Biochemist: The site on this DUF1127 domain-containing protein from Rhodobacterales is mostly helical, with leucines set among charged side chains. How does a nanobody cover the greasy parts without stranding those charges away from water?

The target: MAQVINFPSATTTSGFGHGLFSAIARAVADYRLFLRTLTELRALNDRELRDLGISRYSIREIAYDSVYGR

The starting nanobody: DVQLVESGGGLVQPGGSLRLSCAASESFEVQVFTAWYRQGPGEQRELVAVIVMAGQSVYADSVKGRFTISRDNAKNMVYLLMSNLRPEDTAVYYCNRNIFEPWGQGTQVTVSS

Predicted structure:
């Protein structure tokens, strides 16, 4: 029984550069989500924030924790 | 234009449960900020729960521990599970995405013995 062997494409330089590009892309995506979350919470008026029991001064921390997770 | 339609309200006895639904006319993409408000008779509309784009939920103290907001992106649905309902929870409930979206008709929740 013959076995067919397929060679994978050779990869010479992509590992280091590719990993760095992926890390930057993820960081950019996370930062954009953080900014959107921050904007959403800051759009709540003072009464709405009081209804939720959160301070306008804590919104940045809440948005940060929502995206970056601890 | 996104249109949000609330449903799931009804008459329930104190201590009972209801699940409200918020349907959107277009897909919730990654995460979309969604809020549940309520307005009781003769009262101003108040914010009771939010789910932010990243998925974290924040609740008013009056409903904390009894209400749960959740999101199902595959069905374009946001839910408000209300447990241990009290007469003071009687209100018209509205869902809204922030800012420029018009209010829907809401769904009436009545808690009465």
């Amino acid at each position: 029984m013959a076995q067919v062997i397929n060679f994978p494409s050779a990869t010479t330089t992509s590992g280091f550069g590719h990993g760095l590009f992926s890390a930057i892309a993820r960081a950019v995506a996370d930062y954009r989500l953080f900014l959107r979350t921050l904007t959403e919470l800051r759009a709540l008026n003072d009464r709405e924030l009081r209804d939720l029991g959160i301070s306008r001064y804590s919104i940045r921390e809440i948005a940060y924790d929502s995206v970056y997770g601890r | 234009d996104v249109q949000l339609v609330e449903s799931g309200g009804g008459l329930v006895q104190p201590g009972g449960s209801l699940r409200l639904s918020c349907a959107a006319s277009e897909s919730f993409e990654v995460q979309v900020f969604t809020a549940w408000y309520r307005q009781g008779p003769g009262e101003q509309r108040e914010l009771v729960a939010v789910i932010v784009m990243a998925g974290q939920s924040v609740y008013a103290d009056s409903v904390k521990g009894r209400f749960t907001i959740s999101r199902d992106n595959a069905k374009n649905m946001v839910y408000l599970l209300m447990s241990n309902l009290r007469p003071e929870d009687t209100a018209v409930y509205y869902c809204n995405r922030n800012i420029f979206e018009p209010w829907g008709q809401g769904t009436q929740v009545t808690v009465s013995s």

Structural biologist: Every structure and outcome here is a computed prediction, untested by experiment. Numbering runs sequentially along each chain, not by an antibody scheme. At the start, the binder's CDR2 covers target L33, L41 and L52, CDR1 meets E40, and the framework hydrogen-bonds to R47, E48 and D51. Each trial edits the best design so far, the reference.

Biochemist: Can I order V30S/M53L without worrying about losing binding?

Structural biologist: Binding is predicted to improve, so this becomes the reference. Binder S30 grazes target R36. L53 keeps methionine's contact with target L33 but gives up R36 and E40, including a backbone hydrogen bond. The contacts don't explain the gain.

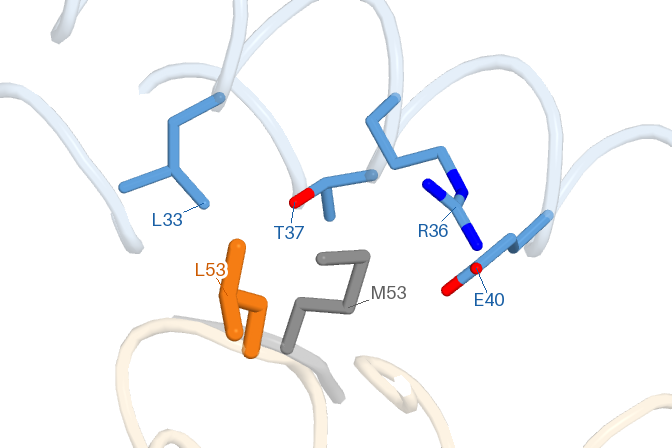
M53L, with the old side chain gray, the new one orange, and target L33, R36, T37 and E40 blue. In every panel, a dashed line is a polar contact in that particular model; a bond that most other predictions lack is treated as absent in the text.

Biochemist: What does V52I/L53V/Y59W do to affinity?

Structural biologist: It lowers predicted affinity sharply, leaving no reliable bound structure. In the reference, binder V52 rests on target T37 and L41, L53 meets target L33, and Y59 skims target L52. The edits stay hydrophobic, so shape may be the trouble.

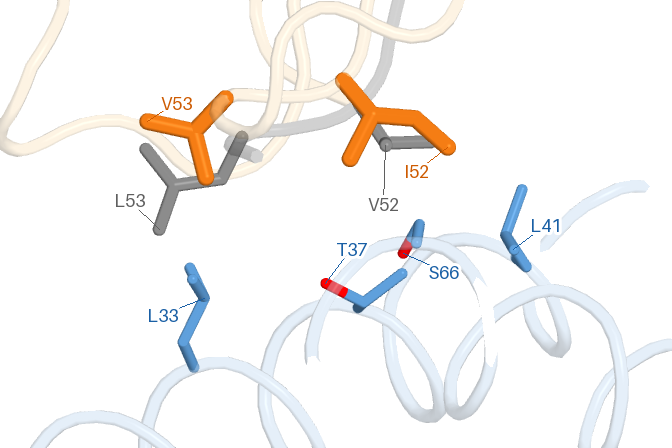
L53V and V52I beside target L33, T37, L41 and S66.

Biochemist: Is V32L/N98V tighter or looser than the reference?

Structural biologist: Far looser in the prediction, with no dependable placement. Binder V32 only brushes target R36 and E40, and N98 has no steady partner, so the old contacts offer little explanation.

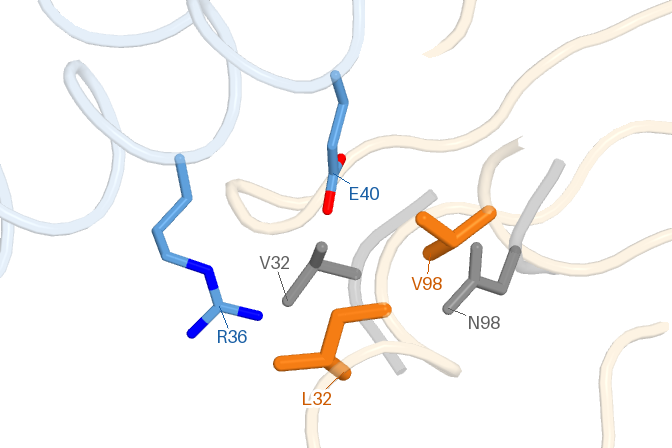
N98V and V32L with target R36 and E40.

Biochemist: Does V32F/V52L/L53K raise, lower or preserve binding?

Structural biologist: It greatly lowers modelled binding, and the docking is uncertain. Lysine brings charge to a contact with target L33, while the other edits add bulk near the same helix. Either could be responsible.

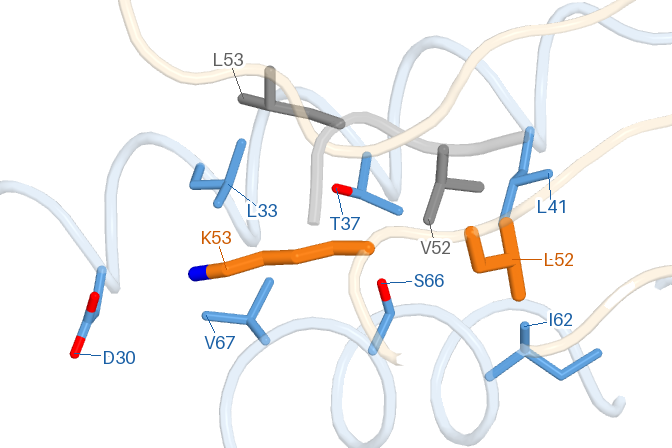
V52L and L53K among target L33, T37, L41, S66 and V67.

Biochemist: Is F33H/L53W safe to order?

Structural biologist: No, binding is expected to fall steeply, and no convincing complex emerges. Binder F33 lies against target E40 and L44. Histidine is more polar, and tryptophan may be too large beside target L33.

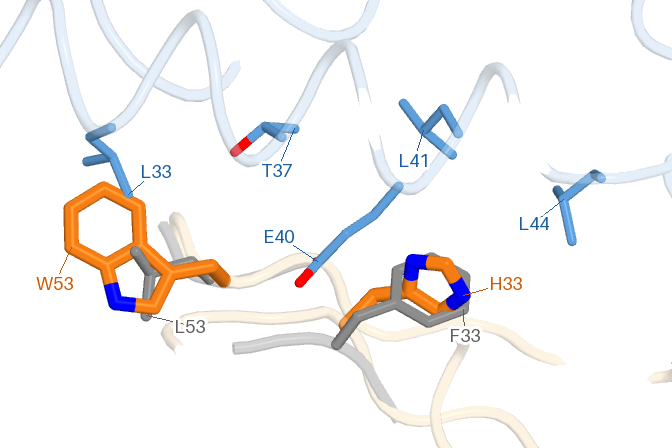
L53W and F33H overlaid on the reference pose, with target L33, E40 and L44.

Biochemist: How does F33R/A54H affect affinity?

Structural biologist: Predicted affinity drops a long way. Arginine could in principle pair with target E40, but no trustworthy structure supports that. Binder A54 nestles among target L33, S66 and V67, where histidine may not fit.

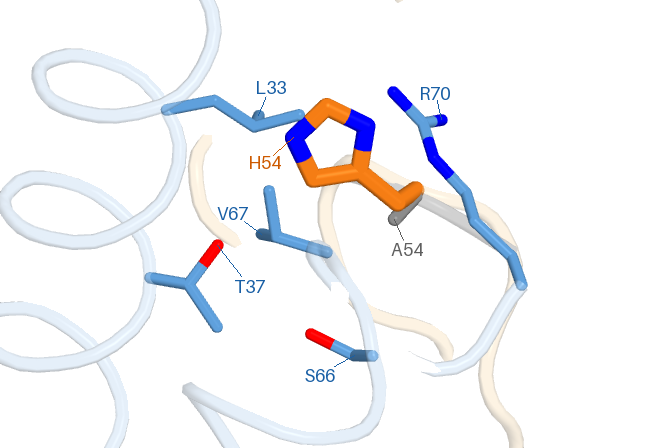
A54H overlaid on the reference pose, near target L33, S66 and V67.

Biochemist: Does S30G/A54E/I99G bind more tightly or more loosely?

Structural biologist: More loosely, by prediction. The backbone of binder G30 hydrogen-bonds to target R36, but E54 loses alanine's packing and G99 loses target A43. Binder V52 also shifts from target T37 and L41 to S66. The lost packing plausibly outweighs the gains.

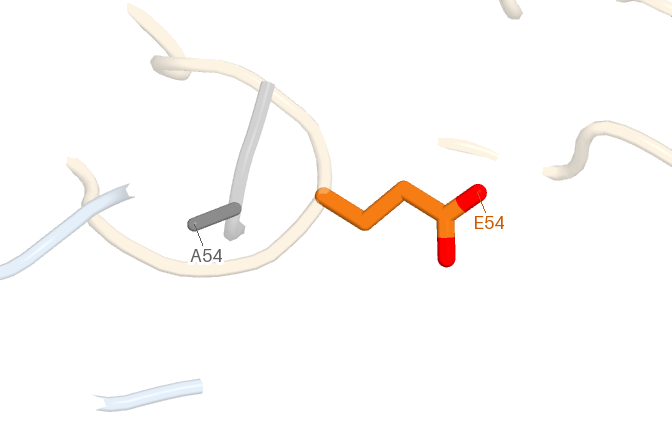
A54E, with the old binder laid onto the new pose.

Biochemist: Tell me whether A54E/Q56T/S57P raises, lowers or preserves binding.

Structural biologist: It lowers computed binding severely, with no settled arrangement. The edits disturb binder A54's packing site and replace Q56, which hydrogen-bonds to the backbone of target S66. Binder S57 has no steady contact, but proline could distort the loop.

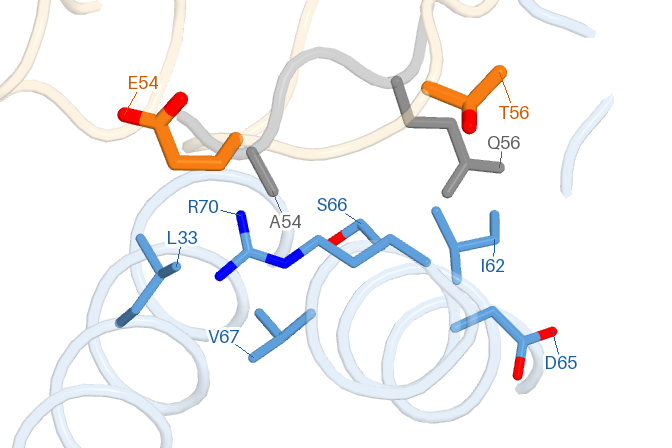
A54E and Q56T overlaid on the reference pose, near target L33, S66 and V67.

Biochemist: Could I order V32Y/F33Y/V50K and keep binding?

Structural biologist: Probably not: a large loss is predicted, and the binder cannot be placed reliably. Binder V50 touches target L52, where burying a lysine would probably be costly. The tyrosines might also crowd target E40.

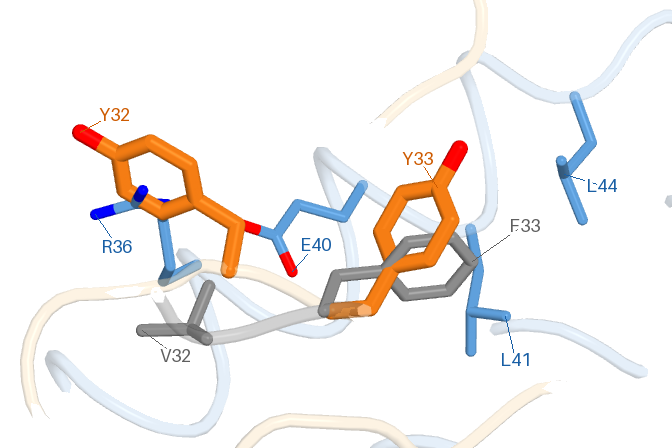
V32Y and F33Y overlaid on the reference pose, with target R36, E40, L41 and L44.

Biochemist: What happens to affinity with V50D/I99L?

Structural biologist: It falls heavily in the prediction, again without a credible complex. Aspartate would face target L52, suggesting the same penalty for buried charge, though reshaping binder I99 against target A43 may contribute.

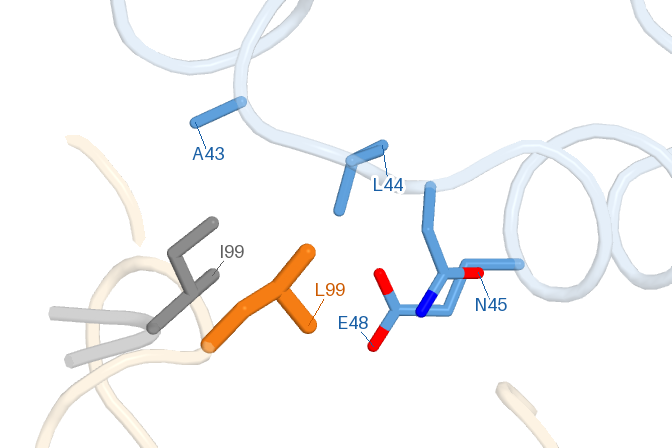
I99L overlaid on the reference pose, near target A43, L44, N45 and E48.

Biochemist: Is V32L/F33V/A54E/Q56T tighter or looser?

Structural biologist: Neither; predicted affinity roughly matches the reference, which stays. Binder L32 spreads over target L33, R36, T37 and E40. Binder V33 gains a backbone hydrogen bond to target E40, and T56 hydrogen-bonds to target S66. E54 again loses alanine's contacts, so gains and losses may cancel.

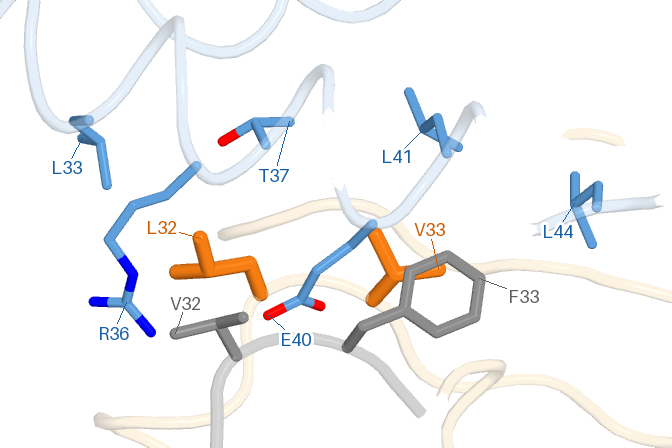
V32L and F33V against target L33, R36, T37, E40 and L41.

Biochemist: Does F33V/Q56T/N98V raise, lower or preserve binding?

Structural biologist: It raises predicted binding, and all three edits are kept. Binder V33 trades target L44 for L41 and makes the backbone bond to E40. Binder V98 now covers target E40 and L44, while T56 stays against target S66 without glutamine's hydrogen bond. Perhaps V98 uses room that phenylalanine vacates, which would fit its poor showing with F33 present.

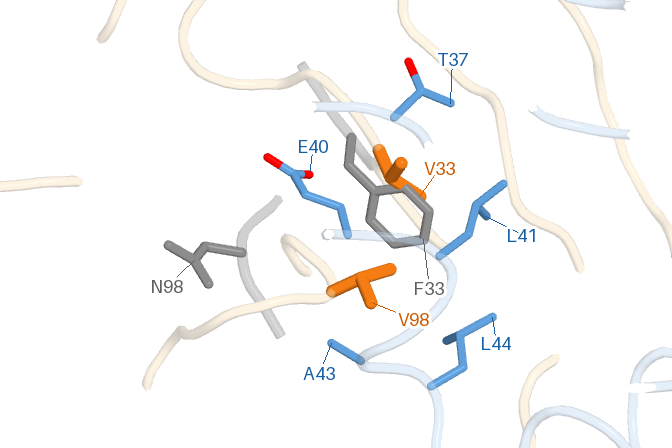
F33V and N98V beside target E40, L41 and L44.

Biochemist: Can I order V32D/V33I/V50L/V98Y without risking binding?

Structural biologist: No, binding is expected to drop. Binder D32 forms a salt bridge with target R36 but gives up valine's packing, and I33 loses target L41 and the backbone bond to E40. Binder L50 adds target L41, and Y98 keeps valine's partners. The salt bridge may not repay what is lost.

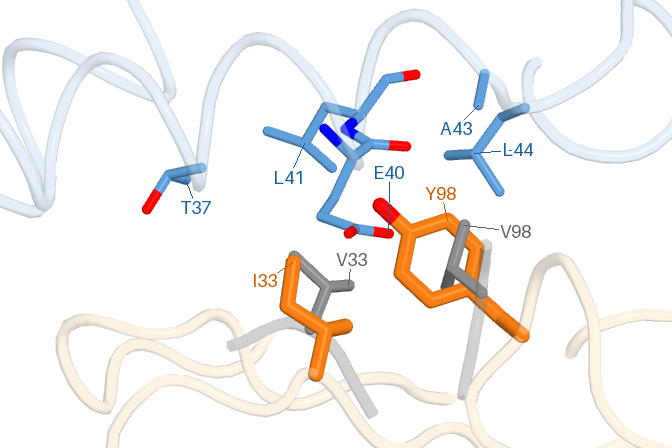
V98Y and V33I with target E40, L41, A43 and L44.

Biochemist: What does V50A/V52A/L53I do to affinity?

Structural biologist: It cuts modelled affinity drastically, leaving the docking unresolved. The alanines shorten side chains that reach target L52, T37 and L41, probably hollowing out the hydrophobic contact, though L53I could matter too.

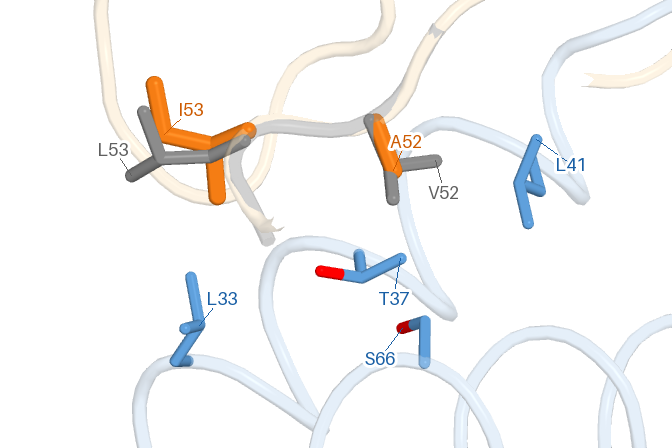
V52A and L53I overlaid on the reference pose, with target L33, T37, L41 and S66.

Biochemist: Against the reference, is Q31I/V50I tighter or looser?

Structural biologist: Tighter, as predicted, and both edits carry forward. Binder position 31 has no steady contact before or after, I50 still meets target L52, and binder V52 loses target L41. Isoleucine may fill the space better, but the contacts don't settle it.

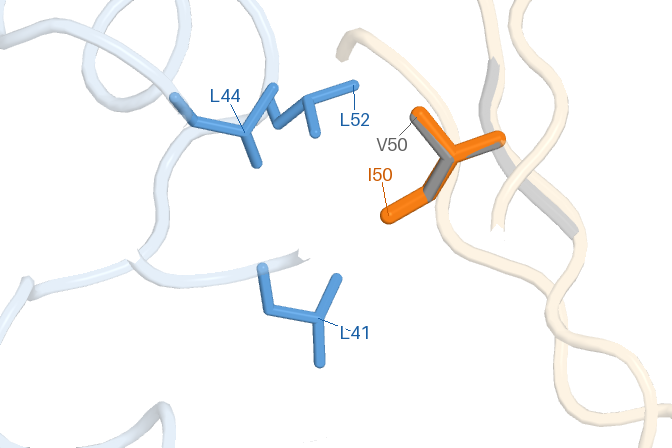
V50I near target L41, L44 and L52.

Biochemist: Is binding raised, lowered or preserved by V33N/V52M?

Structural biologist: Greatly lowered in the prediction. Binder N33 hydrogen-bonds to target T37 and E40 in place of valine's packing, and M52 meets target L41 instead of T37. Binder V32 loses packing, and Y37 loses its bond to target E48. The new polar bonds may not cover the cost of shedding water.

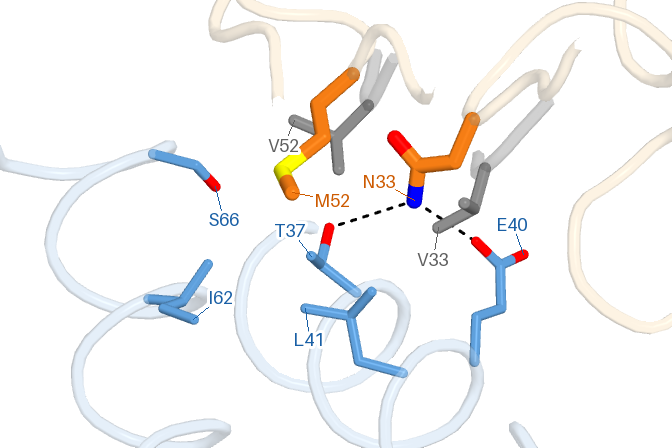
V33N and V52M among target T37, E40, L41, I62 and S66.

Biochemist: Would V32L/G55S/V58L/E101S be a safe order?

Structural biologist: Binding is expected to improve, and this becomes the reference. Binder S55 adds a hydrogen bond to the backbone of target S66, and L58 reaches target I62 instead of L52. Binder L32 keeps target R36 and E40 but loses T37, while position 101 remains without a steady partner. The new CDR2 contacts may help, though no edit is isolated.

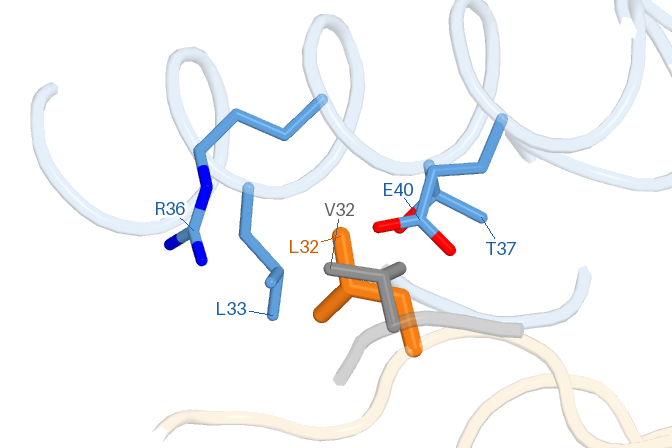
V32L beside target L33, R36, T37 and E40.

Biochemist: Which design is best overall?

Structural biologist: That one, predicted to bind far better than the start, with a confidently modelled interface. It carries V30S/Q31I/V32L/F33V/V50I/M53L/G55S/Q56T/V58L/N98V/E101S.

Its sequence: DVQLVESGGGLVQPGGSLRLSCAASESFESILVTAWYRQGPGEQRELVAIIVLASTSLYADSVKGRFTISRDNAKNMVYLLMSNLRPEDTAVYYCNRVIFSPWGQGTQVTVSS

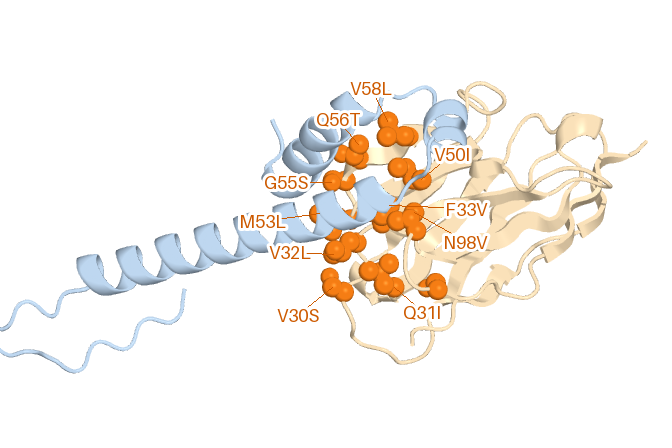
The final complex, with the target pale blue, the binder pale orange and side chains changed from the start as orange spheres.

Biochemist: So what does this target want from a binder?

Structural biologist: The predictions favor medium-sized aliphatic side chains on its hydrophobic patches: binder I50 on target L52, V33 and V52 on target L41, L53 on target L33 and V67, L58 on target I62, and V98 on target L44. Even target E40 serves as a packing surface, for binder L32, V98 and I99, while binder R97 answers its charge. Hydrogen bonds complete the interface, from binder S55 and T56 to target S66, and from framework Y37, Q44 and the L47 backbone to target E48, R47 and D51, respectively.

They disfavor charge at binder position 50, polar replacements at 33, lysine or tryptophan at 53, and replacing V52 or enlarging A54. Those edits all come with others, so each warning is an inference, and an edit such as N98V can fare very differently with different neighbours.